# Mutating a minibinder against a DUF4426 protein

The target is a DUF4426 domain-containing protein from Rhodanobacteraceae.

Target sequence: MTRTIALAAWLLALLPAAATAQQHEAGGYTILYSVLPADRLHPEVARRYGVERSERRALLTVIVRRTQGDGSDPAVPARIEGTAQSLLGEPLPLRFREVRGEDAIDYLAEIPLRRPDTWRFTLQVRPEGGSTETVRFQREFPAD

Starting binder: MRSRYVSYWFIALQLRGDEAEELAQARRSGADFEEVIAEVLRRLREEGVKFTIEDAAKAIAVVLKHYDPEIDEDEALERIRRALREAERRLRR

In silico complex, binder last:
Amino acid sequence: MTRTIALAAWLLALLPAAATAQQHEAGGYTILYSVLPADRLHPEVARRYGVERSERRALLTVIVRRTQGDGSDPAVPARIEGTAQSLLGEPLPLRFREVRGEDAIDYLAEIPLRRPDTWRFTLQVRPEGGSTETVRFQREFPAD
Amino acid sequence: MRSRYVSYWFIALQLRGDEAEELAQARRSGADFEEVIAEVLRRLREEGVKFTIEDAAKAIAVVLKHYDPEIDEDEALERIRRALREAERRLRR
């Protein structure tokens, strides 16, 4: 009597798809944001953004797009302020710098990173031509 | 540089290191490149990342340039575009 075991394939479906990008839709705009440990950045991405790859930092990237009926959703300038707070620390003011391209406007801020930790972010985002939106989110950084 | 490549850099941020290595290996060997591209596209879409085929292709090309600095960018972009369009057709079926 032969036993056949053929379930290894579903284990490959368990490989994590690390979803680090989030969105906030409000007021006719979509605010996209992601927070990544800086050592996860691909070297070419880190170089172009002027970010040092490091286990001791994380990069917050914010993009604002105007929602349009045709789905083009162009990037728009925005004023962005905010704070980041580790669960055990005081709020850290975020300092954003703007990186512009022909069709892109990216806003970058960095935070110090220790593991394990959880950081809470509160952003005030005012798209050009729009009202200020408050965006709140958390990001967990497990030990490994 | 700053102008044309910045919008796709957000997409490049979402590419995982193991995906980048697999893409580079598949491109060099000539085998399974389109399949690896399709897997990346599926994952990005499942995570809700919004992108055009052109921006995704540029993001992938930037990552591949790290592994092959002598890459012909126009040829690579066109091959990546083809693979992404094929993957998109399969996902719609």
């Amino acid at each position: 009597m032969t036993r056949t075991i053929a379930l290894a394939a579903w284990l490959l479906a368990l490989l994590p798809a690390a979803a680090t990008a989030q969105q906030h839709e409000a007021g006719g705009y979509t605010i996209l944001y992601s927070v990544l440990p800086a050592d996860r950045l691909h070297p070419e991405v880190a170089r172009r953004y002027g970010v040092e790859r490091s286990e001791r930092r994380a990069l917050l990237t914010v993009i604002v797009r105007r929602t349009q009926g045709d789905g083009s959703d162009p990037a728009v300038p925005a004023r962005i302020e905010g704070t980041a707070q580790s669960l055990l620390g005081e709020p850290l003011p975020l300092r954003f710098r703007e990186v512009r391209g022909e069709d892109a406007i990216d806003y970058l801020a960095e935070i110090p990173l220790r593991r394990p930790d959880t950081w809470r972010f509160t952003l005030q985002v005012r798209p050009e031509g729009g009202s200020t939106e408050t965006v709140r989110f958390q990001r967990e950084f497990p030990a490994d | 540089m700053r102008s044309r490549y910045v919008s796709y850099w957000f997409i490049a941020l979402q590419l995982r290191g193991d995906e980048a290595e697999e893409l580079a290996q598949a491109r060099r060997s000539g085998a399974d490149f389109e399949e690896v591209i399709a897997e990346v596209l599926r994952r990005l879409r499942e995570e809700g990342v919004k992108f055009t085929i052109e921006d995704a292709a540029k993001a992938i090309a930037v990552v591949l340039k790290h592994y092959d600095p002598e890459i012909d960018e126009d040829e690579a972009l066109e091959r990546i575009r083809r693979a992404l369009r094929e993957a998109e057709r399969r996902l719609r079926r």

All structures and binding effects here, however plausible, are computed predictions rather than measurements.

## Binder helix 1 and its surroundings

As long as M1E and L13F are included, the binder is predicted to underperform the starting design. M1, in the binder's opening loop, has no lasting contact, whereas L13 on helix 1 nestles among target L36, L41, V45, Y49 and T61. The mutant cannot be placed reliably on the target. A rigid ring may fit this hydrophobic pocket poorly, although the two mutations are not tested separately.

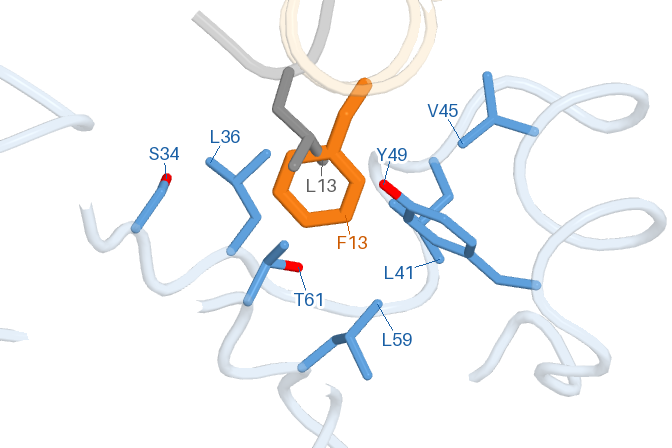
L13F, with the old side chain in gray, the new one in orange, and target residues including L36, L41, V45 and Y49 in blue. In every panel, a dashed line is a polar contact in that particular model; the description keeps to bonds found in a majority of the models.

If F10T is introduced, binding is expected to weaken. F10, also on helix 1, lies across the target's strands at A21, S34, T61 and I63, and with threonine there no dependable bound arrangement emerges. A small, partly polar side chain probably cannot cover the surface that the ring buries.

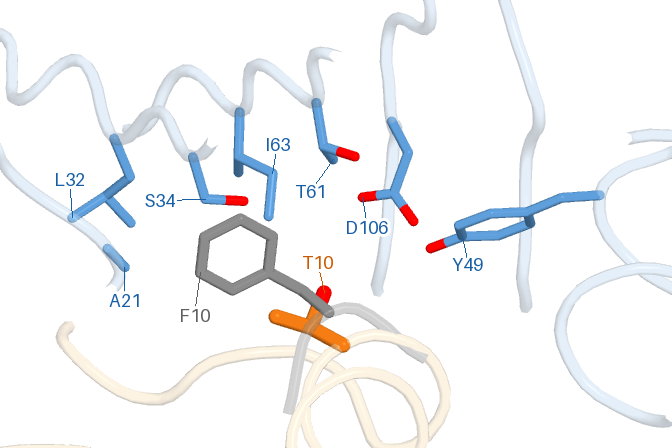
F10T beside target A21, S34, T61 and I63.

In this model, E47M appears to leave the binder no better or worse at binding. On binder helix 3, the glutamate grazes target A18, while the methionine grazes Q22 and Q23. The binder shifts, and its S7 leaves target A104. Neither side chain seems to contribute much in this arrangement, and the starting design stays.

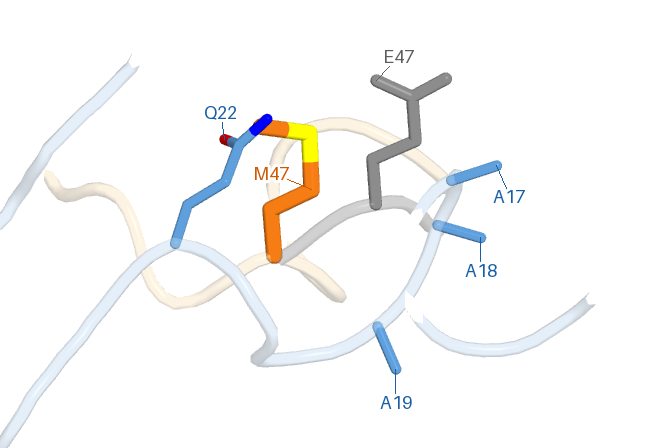
E47M near target A17, A18, A19 and Q22.

With S7Q, Q14L and V62A included, the binder is predicted to fall behind the starting design. Beforehand, loop residue S7 rests on target A104, Q14 on helix 1 hydrogen-bonds to target T20, and V62 on helix 4 brushes target E44. The mutant has no trustworthy placement. Leucine cannot make a side-chain hydrogen bond, which is one possible cost, but any of the three mutations could be responsible.

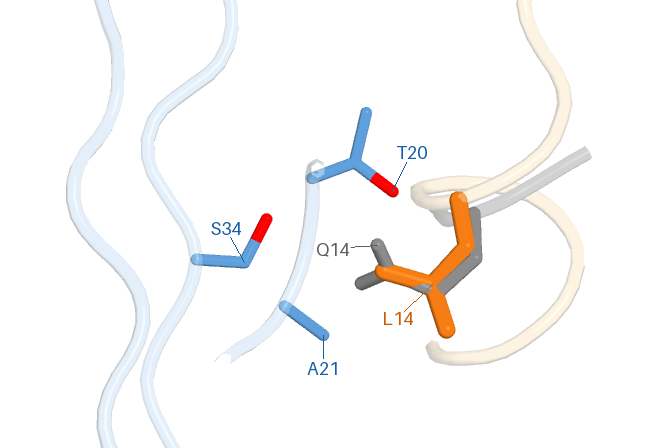
Q14L beside target T20, A21 and S34.

If G17V is introduced, predicted binding improves. The glycine on binder helix 2 has no stable contact, but the valine forms a hydrogen bond between its backbone and that of target R40. The binder shifts, and its L13 loses target L36. Because valine is much less flexible than glycine, it may hold the main chain in a shape suited to that bond. This mutant becomes the best design so far.

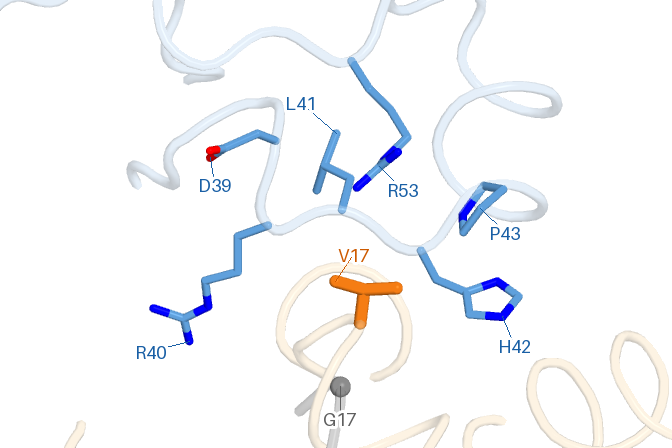
G17V near target D39, R40, L41 and H42.

In this model, adding W9F appears to make the binder worse at binding. W9 on helix 1 leans against V45 and R48 of a target helix, whereas the phenylalanine mutant finds no reliable position. An aromatic ring alone seems insufficient here: tryptophan's broader face may be needed to span both the valine and the long arginine side chain.

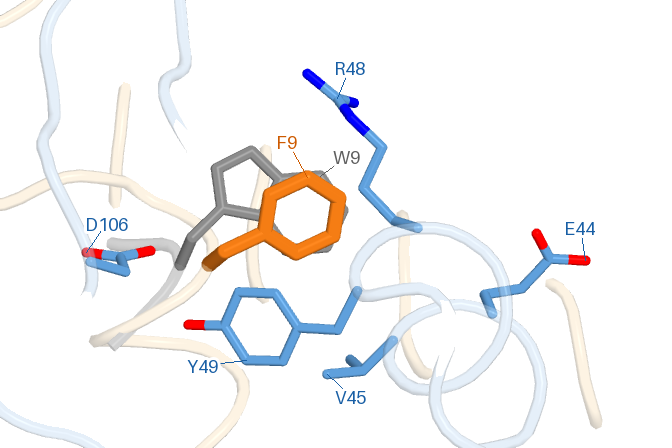
W9F beside target V45, R48 and Y49.

As long as V6P and Q14H are included, the binder is predicted to outbind the best design so far by a wide margin. Binder V6 has no regular partner, while proline lightly meets target I63 and R65 and may stiffen the loop before helix 1. By now, binder Q14 has a hydrogen bond to target S34 and a backbone-mediated one to R40. Histidine keeps both and also presses against target L36, plausibly because its flat ring combines polar atoms with a packing surface. Elsewhere, binder E47 gains a main-chain bond with target T20. The credit cannot be divided, and both mutations carry forward with G17V.

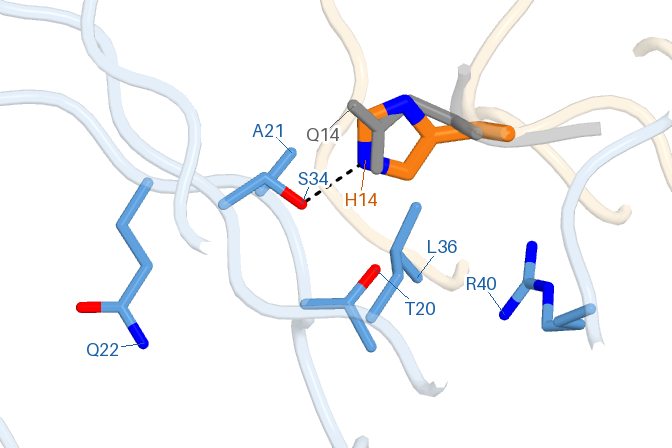
Q14H among target T20, S34, L36 and R40.

If R2A, L13I and R43H are introduced, binding is expected to weaken. Binder position 2 stays off the target with either residue. Isoleucine at 13 keeps target V45, Y49 and T61 and adds L36 and L41, while R43H on helix 3 removes a positive charge from beside target R40. Binder H66 also gains target E44. These changes look favorable, so the contacts do not explain the loss.

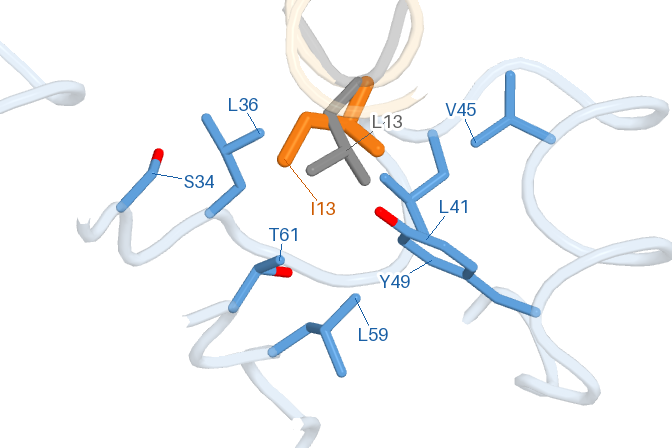
L13I among target L36, L41, V45, Y49 and T61.

## The rim around target R40, H42 and E44

In this model, E47K with H66A appears to leave the binder far worse at binding. In the best design so far, binder E47 forms a salt bridge with target R40 and pairs its backbone with target T20 and A21. Lysine keeps none of this. On helix 4, H66 rests on target H42, which alanine hardly reaches. Binder H14 also loses its bond to target R40, and binder F10 loses target Y33. Charge reversal beside an arginine is a likely cost, though H66A may share the blame. Position 47 tolerates methionine in the starting design, so a position's importance may change as the interface develops.

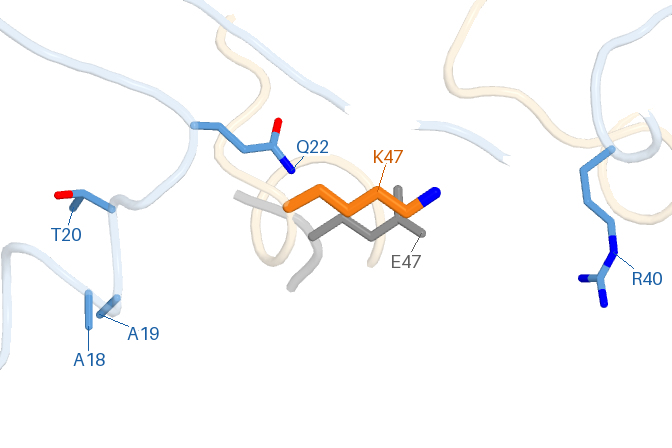
E47K near target A19, T20 and R40.

As long as V62T is included, the binder is predicted to underperform the best design so far. Valine and threonine have similar shapes, and both only skim target E44, so the contacts offer no explanation. A hydroxyl in place of a methyl might instead disturb helix 4 within the binder.

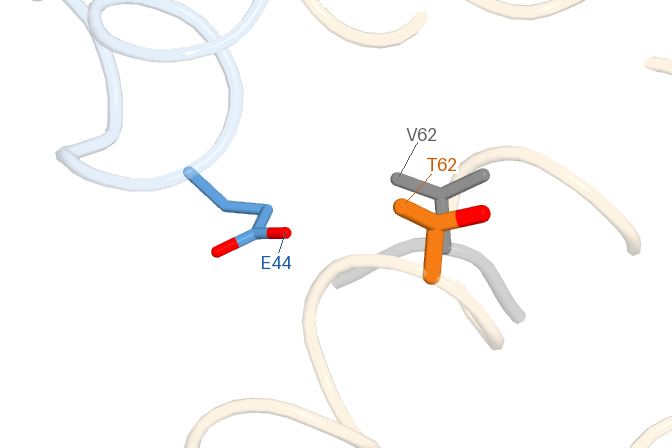
V62T beside target E44.

If L15Y and A20S are introduced, predicted binding weakens sharply. Binder L15, in the loop after helix 1, brushes target R40 and H42, while tyrosine brushes only R40. Position 20 on binder helix 2 just reaches target H42 with either residue. The clearer changes are indirect: binder H66 gains target P43, but the hydrogen bonds from binder H14 to target R40 and from binder Y67 to target H42 disappear. Added bulk or polarity may be displacing these neighbors.

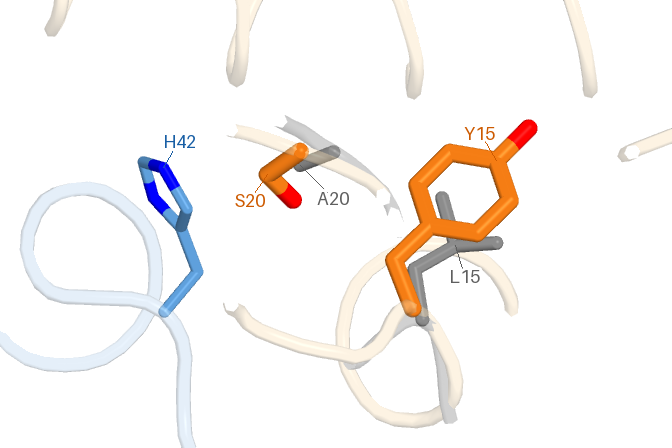
L15Y and A20S near target H42.

In this model, A12W appears to make the binder much worse at binding. The alanine on helix 1 only grazes target V45, whereas tryptophan spreads over E44, V45 and R48. Binder W9 and L13 both lose target V45, picking up V99 and L36 respectively, and binder H14 loses its bond to target R40. The large ring seems to win its contacts by crowding out established ones.

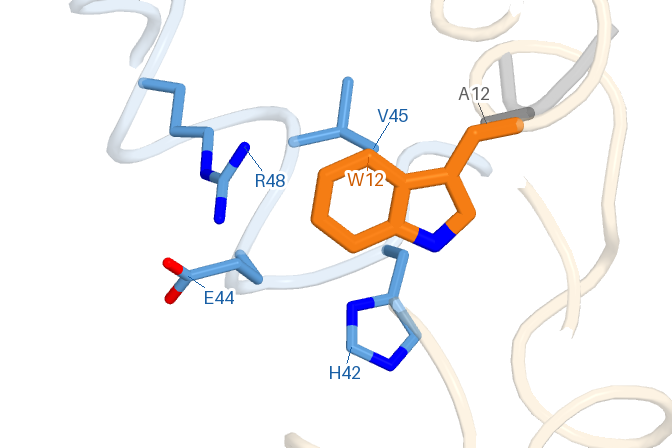
A12W beside target H42, E44, V45 and R48.

## The binder's loops and the helices they flank

With S3V, P6N and K50S included, the binder is predicted to trail the best design so far. All three sit in binder loops. Position 3 has no persistent contact before or after, N6 gives up proline's light touch on target I63 and R65, and S50 gives up lysine's on Q23. Binder L13 trades target V45 for L36. Losing proline's rigidity may matter, but this mutant does not isolate it.

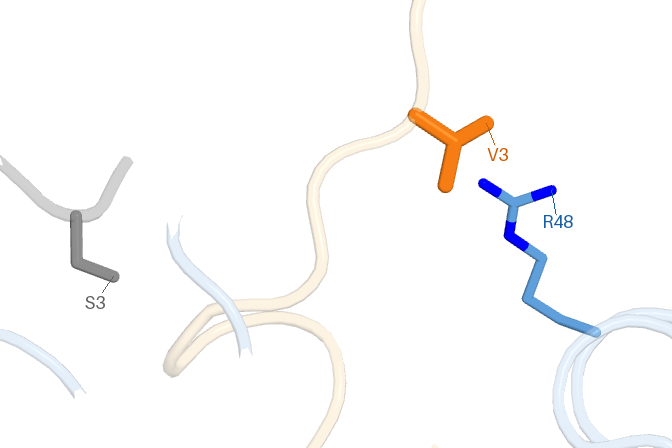
S3V and target R48, with the old binder laid onto the new pose.

If S7K and K50L are introduced, binding is expected to weaken greatly. Binder S7 lies just within reach of target R65. Lysine there gains packing against target D103 and A104, but brings its positive charge close to that arginine. Binder position 50 brushes target Q23 either way. Repulsion is a reasonable suspect, although K50L cannot be cleared.

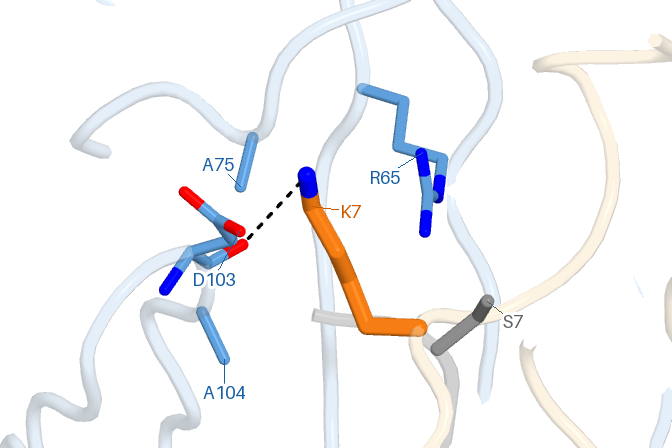
S7K among target R65, A75, D103 and A104.

In this model, R4H, W9V and H14L together appear to leave the binder far worse at binding. Loop position 4, previously free, now rests on target S72. Valine at 9 meets target Y49 in place of V45 and R48. Leucine at 14 lies against target T20 and A21, giving up histidine's contacts with S34, L36 and R40. The binder shifts, and its E47 loses the backbone pairing with target T20 and A21. The new packing probably cannot replace the large ring and the lost hydrogen bonds.

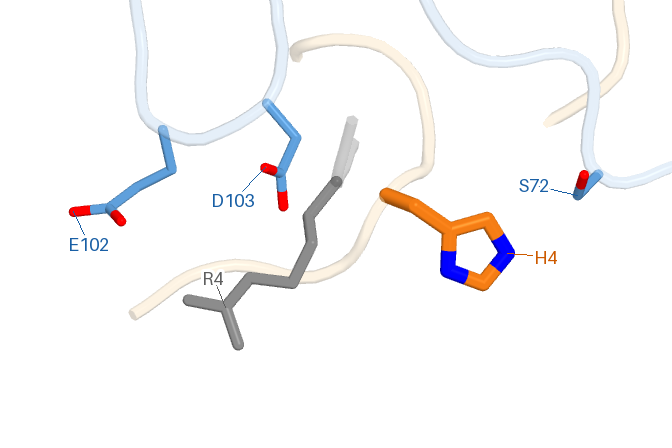
R4H near target S72, E102 and D103.

As long as L15I, K50P and V63L are included, the binder is predicted to outbind the best design so far. Isoleucine at 15 keeps a light touch on target H42 and drops R40. Where K50 only grazes target Q23, proline settles on L32, pairing a nonpolar ring with a nonpolar strand residue. On helix 4, leucine at 63 rests on target H42 as valine does. Binder L13 also gains target L36, and binder H66 gains target P43 and E44, suggesting a closer fit overall. No single mutation can be credited, and all three carry forward.

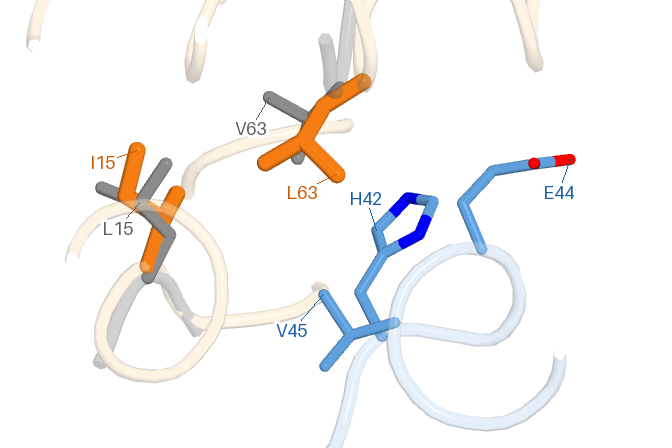
V63L and L15I near target H42, E44 and V45.

If R4K and F51V are introduced, predicted binding stays about the same. Lysine preserves the charge at binder position 4 and its glancing contacts with target G71 and S72, adding one with D73. Binder loop position 51 has no consistent target partner in either form. Both seem peripheral, and neither mutation is kept.

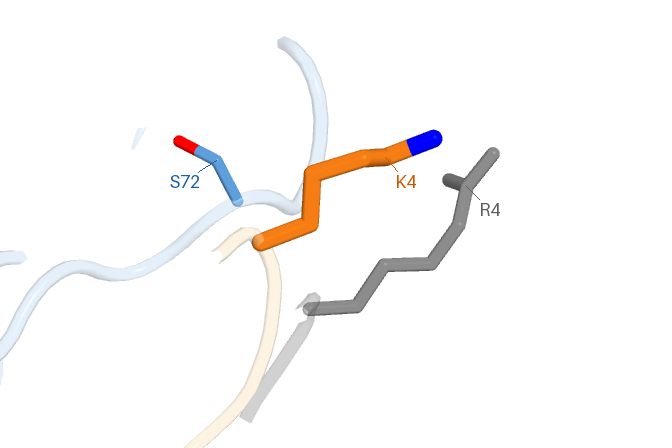
R4K beside target S72.

In this model, F10V with L63M appears to leave the binder much worse at binding. Binder F10 covers target A21, L32, S34, T61 and I63. In the shifted mutant, valine sits instead by target A104 and D106, with a backbone hydrogen bond to Y49. Methionine at 63 keeps target H42 and adds a backbone bond to it, and binder V17 engages target R40. However, binder L13 loses target L36 and L41, and binder H14 loses its bond to target S34. Given the F10T result, removal of the ring is the likelier cause.

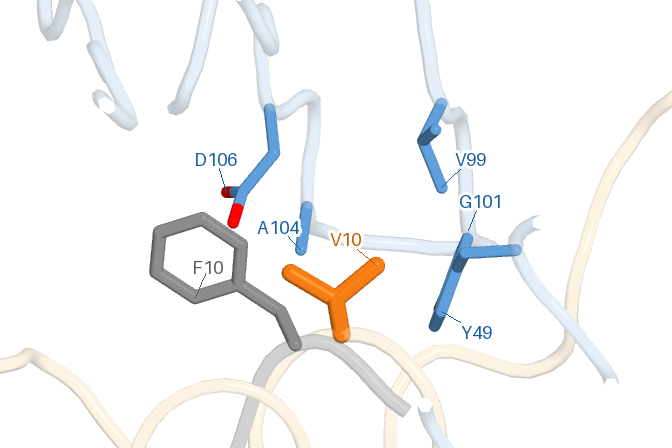
F10V near target Y49, A104 and D106, with the old binder laid onto the new pose.

## The whole interface

The best design overall carries V6P, Q14H, L15I, G17V, K50P and V63L. It is predicted to bind far better than the starting design, and its interface is modelled with confidence.

Final binder: MRSRYPSYWFIALHIRVDEAEELAQARRSGADFEEVIAEVLRRLREEGVPFTIEDAAKAIAVLLKHYDPEIDEDEALERIRRALREAERRLRR

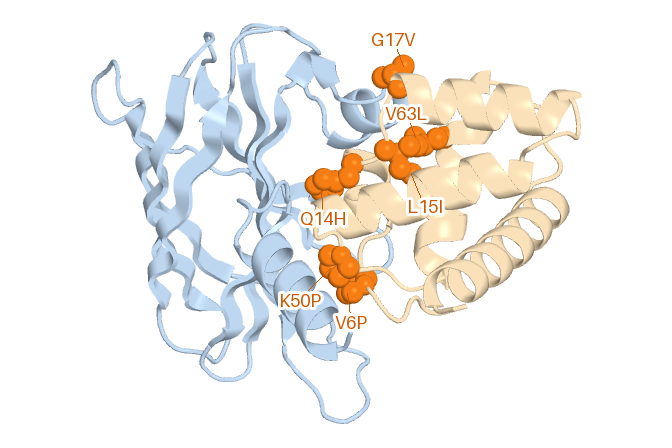
The final complex, with the target in pale blue, the binder in pale orange, and side chains that differ from the start as orange spheres.

The predictions favor a hydrophobic face on binder helix 1: tryptophan at 9 against target V45 and R48, phenylalanine at 10 across the strands around T61 and I63, and leucine at 13 in the pocket lined by L36, L41, V45 and Y49. Beside these, they favor histidine at binder position 14, which both packs and hydrogen-bonds.

Around that core, they favor glutamate at binder position 47, facing target R40 and pairing its backbone with T20 and A21. Binder V17, L63, H66 and Y67 surround target H42 with nonpolar and ring-shaped side chains. Prolines at binder positions 6 and 50 end up against target A75 and L32, though each arrives with other mutations.

The predictions argue against smaller side chains at binder positions 9 and 10, a bulky one at 12, and threonine at 62. Less certainly, because the mutations come in groups, they discourage replacing L13, or placing leucine at 14, tyrosine at 15, or lysine at 7 or 47 near the target's arginines. On this target, added contacts seem to help predicted binding only when the central packing and the hydrogen bonds around it are largely preserved.